Nanobody mutations against a DUF3562 protein

The target is the DUF3562 domain-containing protein of Georgenia yuyongxinii: MASRADELHQLDMIIERLAGAHAGTPREHIVATVHAAYARFDASPVRDFVPMLVERAVRRQLGSPVAQAS

The starting nanobody, numbered sequentially like the target: QVKLQESGGGLVQPGGSLRLSCASSVPLSLALYLGWYRQAPGKQRELVAGIVDADNTRYADSVKGRFTISRDDAKNTVFLQMNSLTTEDTAVYYCNAGIDLRGRFHNYWGQGTQVTVSS

Computed backbone of the complex, before any changes:
Amino acid sequence: MASRADELHQLDMIIERLAGAHAGTPREHIVATVHAAYARFDASPVRDFVPMLVERAVRRQLGSPVAQAS
Amino acid sequence: QVKLQESGGGLVQPGGSLRLSCASSVPLSLALYLGWYRQAPGKQRELVAGIVDADNTRYADSVKGRFTISRDDAKNTVFLQMNSLTTEDTAVYYCNAGIDLRGRFHNYWGQGTQVTVSS
């Protein structure tokens, strides 16, 4: 099982990818959205897919990355 | 009630192949992820392969290039194709699913199927 430290490192990488794809979205909003999605899995005993599921959930919430304009 | 049932295990010689199946009592579209784990005697259970969707698969380093996870939604079945088997692959293999039911996330496990690789 991956450690929580490993999961948090993967979340940081997810935040960087999302910030790059969503330049019109404030970084703090991306960070908050990622951590809110992550918290939903706090009680899950199986953690191997948590970063993948978090990234998918946040991408759906933020919408199309290239369609965003200021 | 969600039930997962593995099949396809057995005895095989090194270098051989097996195909494991995991039948689900519910549509696979309800799953956030589907996976295969294994546990050898005296070892911790480990992830072998997982699938979130067609473009999001994950494999343990020890099985990359030899094992392939797939799903057939029409048959409600997840597969693990295992090629070029070695004695290190001997384990009980478990099917696992994370399923969202009525807004609640649940984990389900099959009972396991024994794979034995022996000369």
């Amino acid at each position: 099982m991956a450690s929580r430290a490993d999961e948090l490192h993967q979340l940081d990488m997810i935040i960087e990818r999302l910030a790059g794809a969503h330049a019109g979205t404030p970084r703090e909003h991306i960070v908050a959205t990622v951590h809110a999605a992550y918290a939903r899995f706090d009680a899950s005993p199986v953690r191997d897919f948590v970063p993948m599921l978090v990234e998918r959930a946040v991408r759906r919430q933020l919408g199309s990355p290239v369609a965003q304009a200021s | 009630q969600v039930k997962l049932q593995e099949s396809g295990g057995g005895l095989v010689q090194p270098g051989g192949s097996l195909r494991l199946s995991c039948a689900s009592s519910v549509p696979l579209s309800l799953a956030l992820y589907l996976g295969w784990y294994r546990q050898a005697p005296g070892k911790q259970r480990e992830l072998v392969a997982g699938i979130v969707d067609a473009d999001n698969t994950r494999y343990a380093d020890s099985v990359k290039g030899r094992f392939t996870i797939s799903r057939d939604d029409a048959k409600n079945t997840v597969f693990l194709q295992m090629n070029s088997l070695t004695t290190e692959d001997t384990a009980v293999y478990y099917c696992n699913a994370g399923i969202d039911l009525r807004g609640r996330f649940h984990n389900y496990w099959g009972q396991g199927t024994q794979v034995t690789v022996s000369s």

Every structure and every effect on binding described here comes from computation, not experiment.

Candidate 1. We make L32A+F105I in the starting design, our reference. L32 in CDR1 rests against target L53, and F105 in CDR3 against target S44. Predicted binding is essentially unchanged, so the reference stays. A32 only grazes target L53 while I105 finds target F41, suggesting some freedom at both positions.

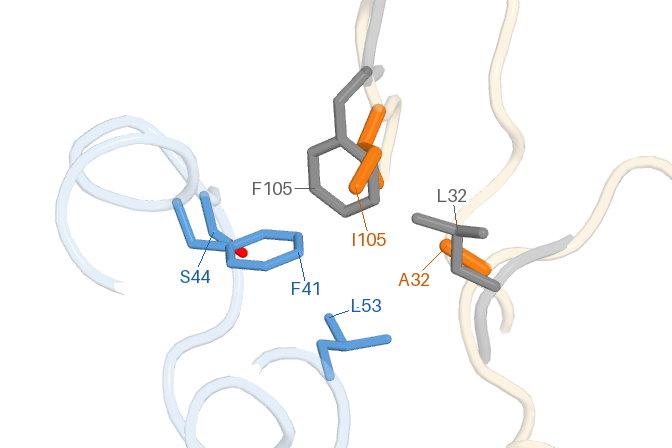
L32A+F105I with target F41, S44 and L53 in blue, old side chains in gray and new ones in orange. Here and below, any dashes link polar atoms that lie close in one sampled model; the text counts only contacts that most of the models share.

Candidate 2. Next comes G50D+D53F, in CDR2. G50 skims target F49, and D53 forms a salt bridge with target R56. The modelled interaction gets weaker, and no reliable pose emerges. A charge beside an aromatic ring may be costly, as may trading the bridge for bulk.

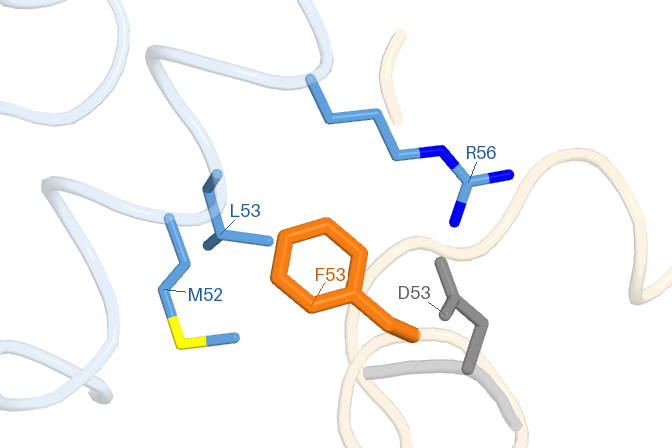
D53F with target M52, L53 and R56.

Candidate 3. In Y33S+V52S, Y33 of CDR1 starts against target V46, F49 and L53, and V52 of CDR2 against target M52, L53 and R56. This pair underperforms in silico, with an uncertain placement. Small, polar serines probably leave this largely hydrophobic surface poorly covered.

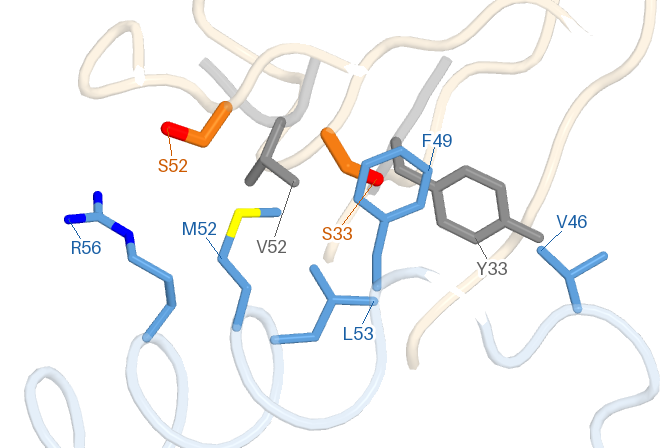
Y33S+V52S with target V46, F49, M52, L53 and R56.

Candidate 4. Y33F+D53P+N96S alters the tyrosine on target V46, F49 and L53, the aspartate paired with target R56, and a CDR3 asparagine brushing target V46. Predicted binding is reduced, and the pose is unresolved. The missing hydroxyl or a proline-constrained CDR2 could matter, but we cannot separate the causes.

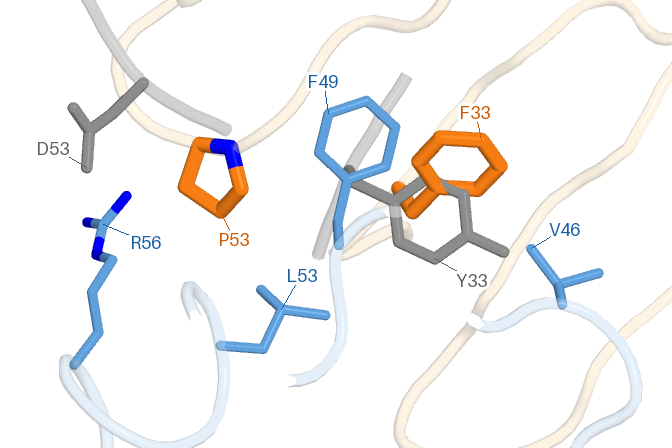
Y33F+D53P with target V46, F49, L53 and R56.

Candidate 5. Y33L+L34F+G50L surrounds target F49, which Y33 presses against and L34 and G50 only skim. The modelled interaction weakens, leaving no dependable pose. Extra bulk at binder positions 34 and 50 may crowd the site.

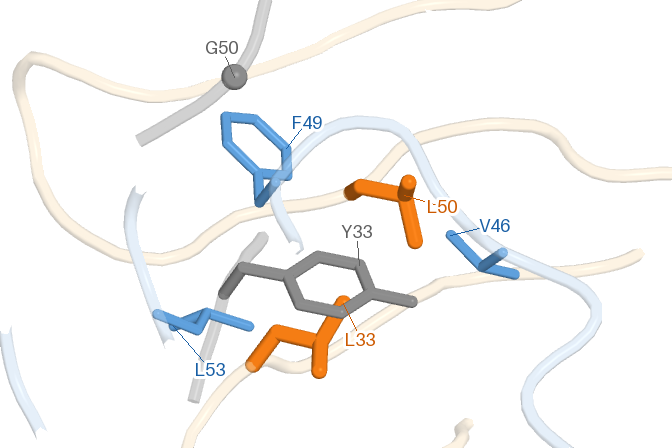
Y33L+G50L with target V46, F49 and L53.

Candidate 6. Now take Y33H+R58K. Y33 covers target V46, F49 and L53, while R58 in CDR2 hydrogen-bonds to the backbone of target D48. Predicted binding is improved, and this becomes the reference. H33 concentrates on target F49, and K58 keeps the hydrogen bond while also lying against target M52. Elsewhere, F105 gains target F41 and V52 loses target R56. A smaller ring may seat better, though either mutation could be responsible.

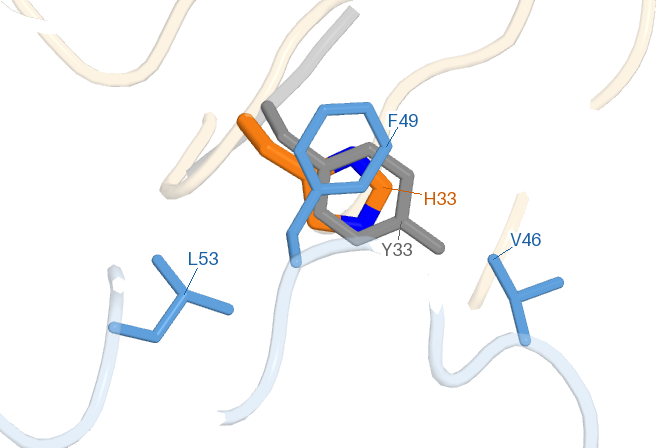
Y33H with target V46, F49 and L53.

Candidate 7. L34E+D100P changes a leucine at the edge of target F49 and a CDR3 aspartate that, in this reference, forms a salt bridge with target R40. In silico it performs about the same, and we keep the reference. E34 remains peripheral and P100 has no lasting target contact, so that bridge appears dispensable.

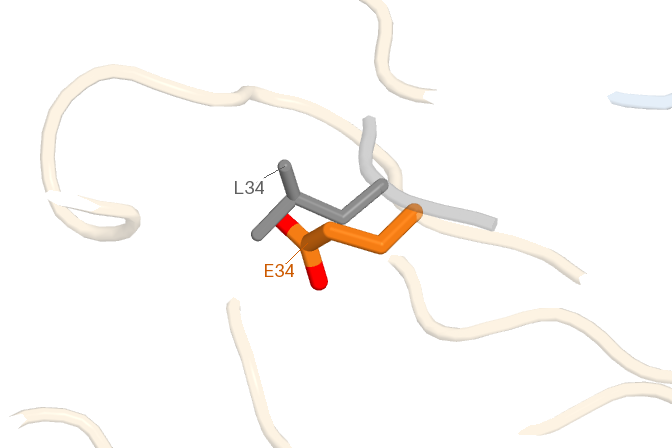
L34E, with no target residue near enough to draw.

Candidate 8. With L32G+K58I, we replace the leucine on target L53 and the lysine that touches target M52 and hydrogen-bonds to target D48. The modelled interaction gets stronger, giving a new reference. G32 only brushes target L53 and R56, I58 keeps target M52 without the hydrogen bond, and V52 regains target R56. Isoleucine plausibly suits the nonpolar methionine, although the glycine may contribute too.

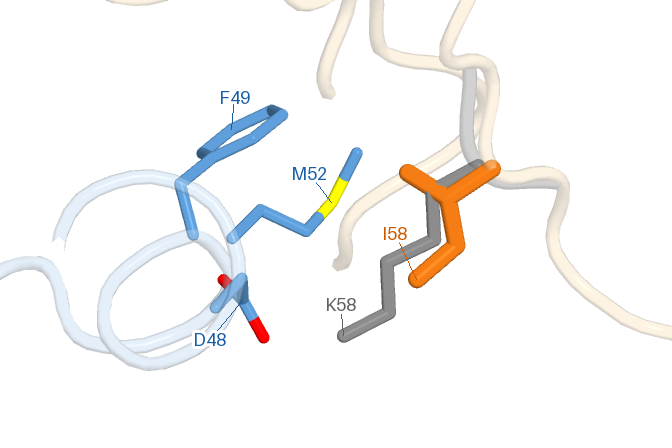
K58I with target D48, F49 and M52.

Candidate 9. D53R+D100N replaces the aspartates paired with target R56 and R40, respectively. Predicted binding is sharply reduced, with no trustworthy pose. The new arginine would face target R56, so repulsion is a reasonable suspect.

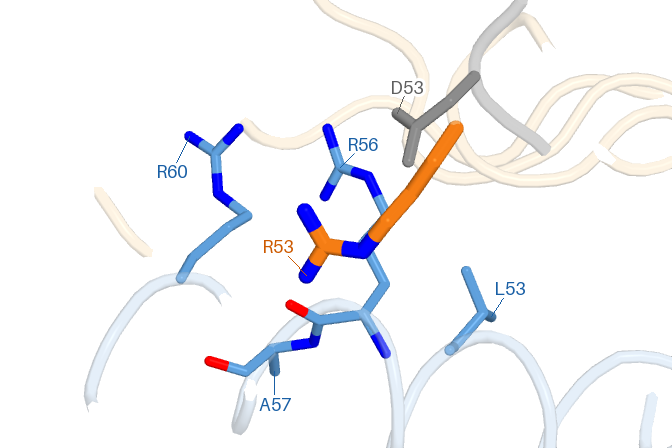
D53R laid onto the reference pose, with target L53, R56, A57 and R60.

Candidate 10. Consider V52E+T57P+D100E. V52 lies against target M52 and R56, T57 in CDR2 skims target M52, and D100 pairs with target R40. The candidate underperforms badly in silico and cannot be placed with confidence. Glutamate may be too polar for the valine's site, and proline may distort the backbone.

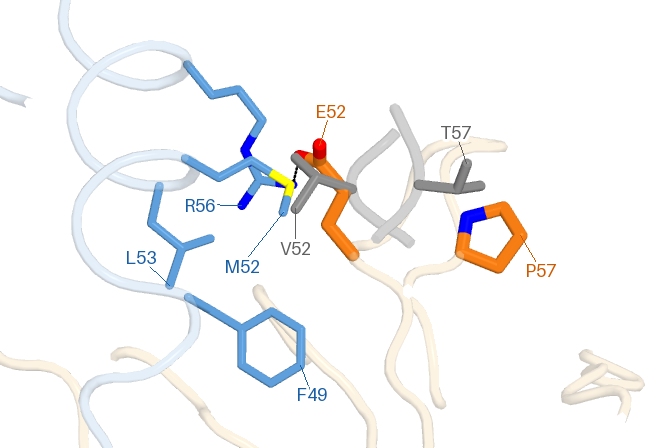
V52E+T57P with target F49, M52, L53 and R56.

Candidate 11. In T57N+R104S, the threonine only grazes target M52, and the CDR3 arginine has no persistent partner on the target. The modelled interaction gets weaker. Neither new residue holds a contact, while I58 gains target F49 and V52 loses target R56. These shifts do not clearly explain the decline.

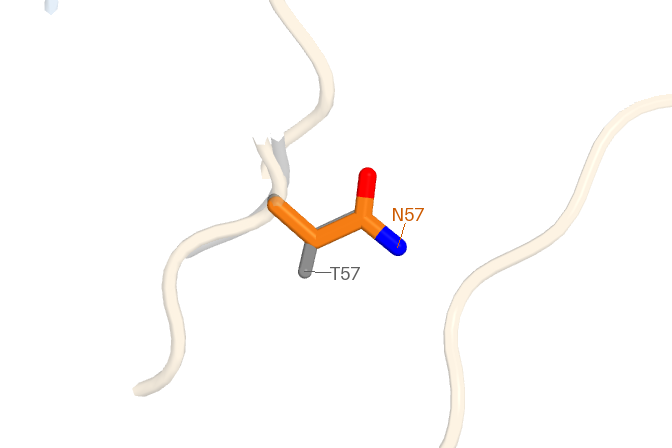
T57N, with no target residue within drawing range.

Candidate 12. We turn to D53G+R104G+N107I. D53 touches target R56 and forms a salt bridge with it, R104 has no steady partner, and N107 in CDR3 meets target V46. This combination outperforms the reference in silico and replaces it. G53 only brushes target R56 and G104 stays free, but I107 covers target P45 and V46. V52 adds target F49 and L53, I58 adds target F49, and H33 loses a contact with target L53. Broader hydrophobic packing seems to outweigh the lost bridge, though no mutation is tested alone.

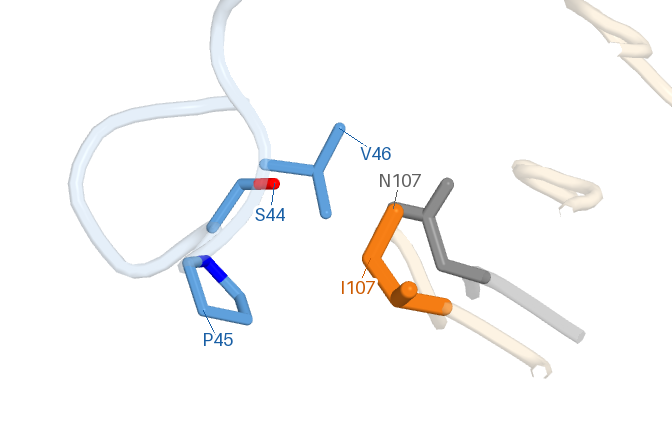
N107I with target S44, P45 and V46.

Candidate 13. N56Y+F105L+I107L changes a CDR2 asparagine on target M52, the phenylalanine now spanning target F41, S44 and L53, and the isoleucine on target P45 and V46. Predicted binding is greatly reduced. Y56 and L107 keep those partners, but L105 loses target S44, and V52 loses target L53 and R56. Altered side-chain shapes may unseat the neighboring packing.

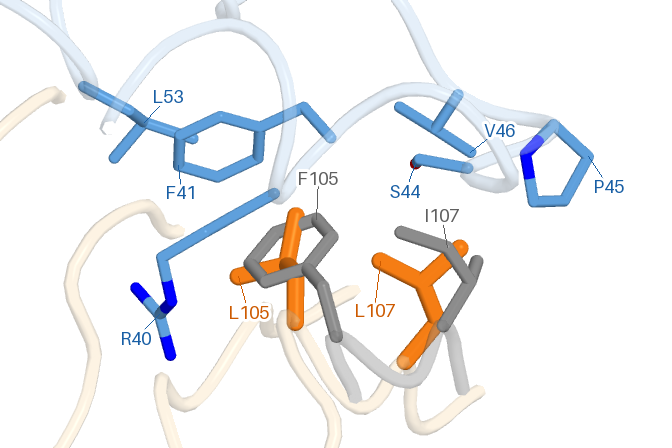
F105L+I107L with target R40, F41, S44, P45, V46 and L53.

Candidate 14. For G53R+F105T, we start from a glycine skimming target R56 and the ring on target F41, S44 and L53. The modelled interaction gets much weaker. R53 puts its positive charge against target R56, and T105 holds no contact. V52 also loses target R56, and D100 its bridge to target R40. Repulsion and lost packing probably both contribute.

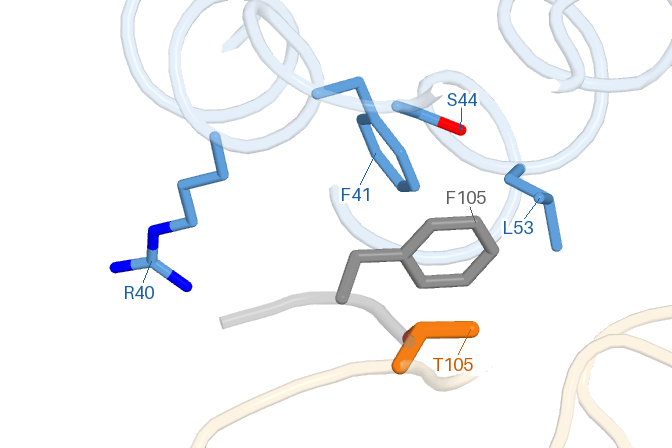
F105T with target R40, F41, S44 and L53.

Candidate 15. H33W+G35Y enlarges two CDR1 residues, the histidine resting on target F49 and a glycine just touching it. In silico this underperforms by a wide margin, and the pose is uncertain. There is probably too little room for both large side chains.

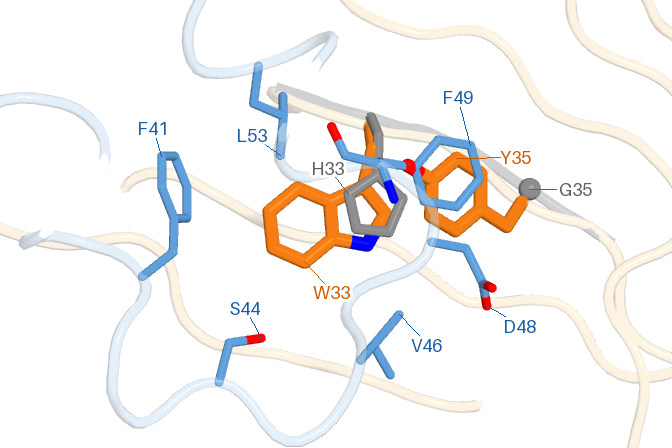
H33W+G35Y laid onto the reference pose, with target F41, S44, V46, D48, F49 and L53.

Candidate 16. L34V+I107F involves the leucine bordering target F49 and the isoleucine on target P45 and V46. Predicted binding is strongly reduced. V34 stays marginal, while F107 keeps both partners and adds target S44. The contacts do not explain the drop, though the ring may fit poorly or valine may disturb the fold.

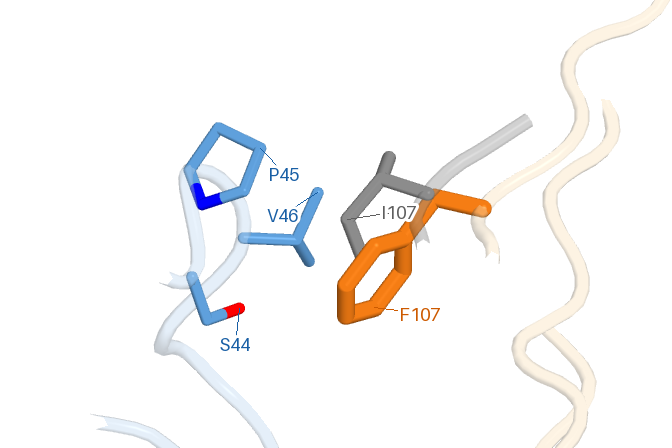
I107F with target S44, P45 and V46.

Candidate 17. G35T+D100L replaces the glycine beside target F49 and the aspartate paired with target R40. The modelled interaction becomes far weaker, without a credible pose. Since D100P was tolerated earlier, crowding at binder position 35 is the likelier explanation, though leucine could also interfere.

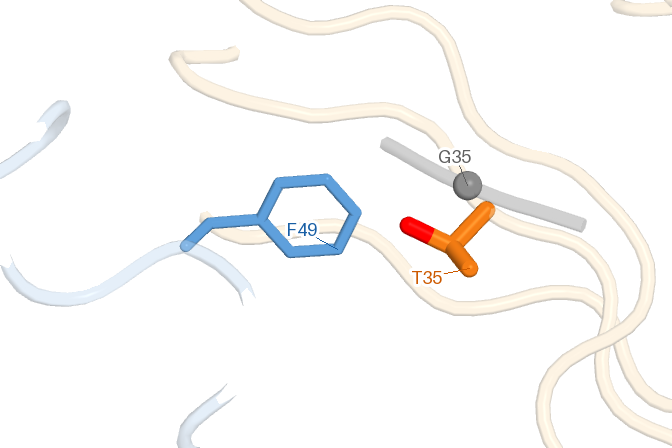
G35T with target F49.

The best design is candidate 12, carrying L32G+Y33H+D53G+R58I+R104G+N107I relative to the start. Its predicted binding is greatly improved, and its interface is modelled with confidence.

Its sequence is: QVKLQESGGGLVQPGGSLRLSCASSVPLSLAGHLGWYRQAPGKQRELVAGIVGADNTIYADSVKGRFTISRDDAKNTVFLQMNSLTTEDTAVYYCNAGIDLRGGFHIYWGQGTQVTVSS

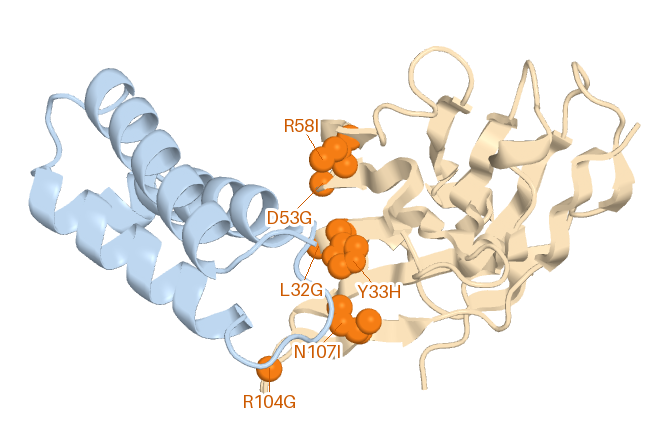
The final complex, target in pale blue and binder in pale orange, with side chains that differ from the start as orange spheres.

The predictions favor closely fitted, mostly hydrophobic cover for the target's helical F49, M52 and L53 and its loop residues P45 and V46. On the binder, that means a compact histidine ring at 33, branched nonpolar V52, I58 and I107, and a sizeable hydrophobic residue at 105, where phenylalanine spans target F41, S44 and L53. Binder N56 adds contact with target M52. In the framework, Y37 and L47 meet target D48 and F49, with Y37 hydrogen-bonding to the aspartate, and W109 rests on target V46.

The salt bridges to target R40 and R56 appear negotiable, and glycine is accommodated at binder positions 32 and 53. Because mutations always come in groups, the cautions are inferences. The predictions favor keeping binder glycines 35 and 50, and avoiding arginine at 53, polar replacements at 52, and leucine or phenylalanine in place of I107.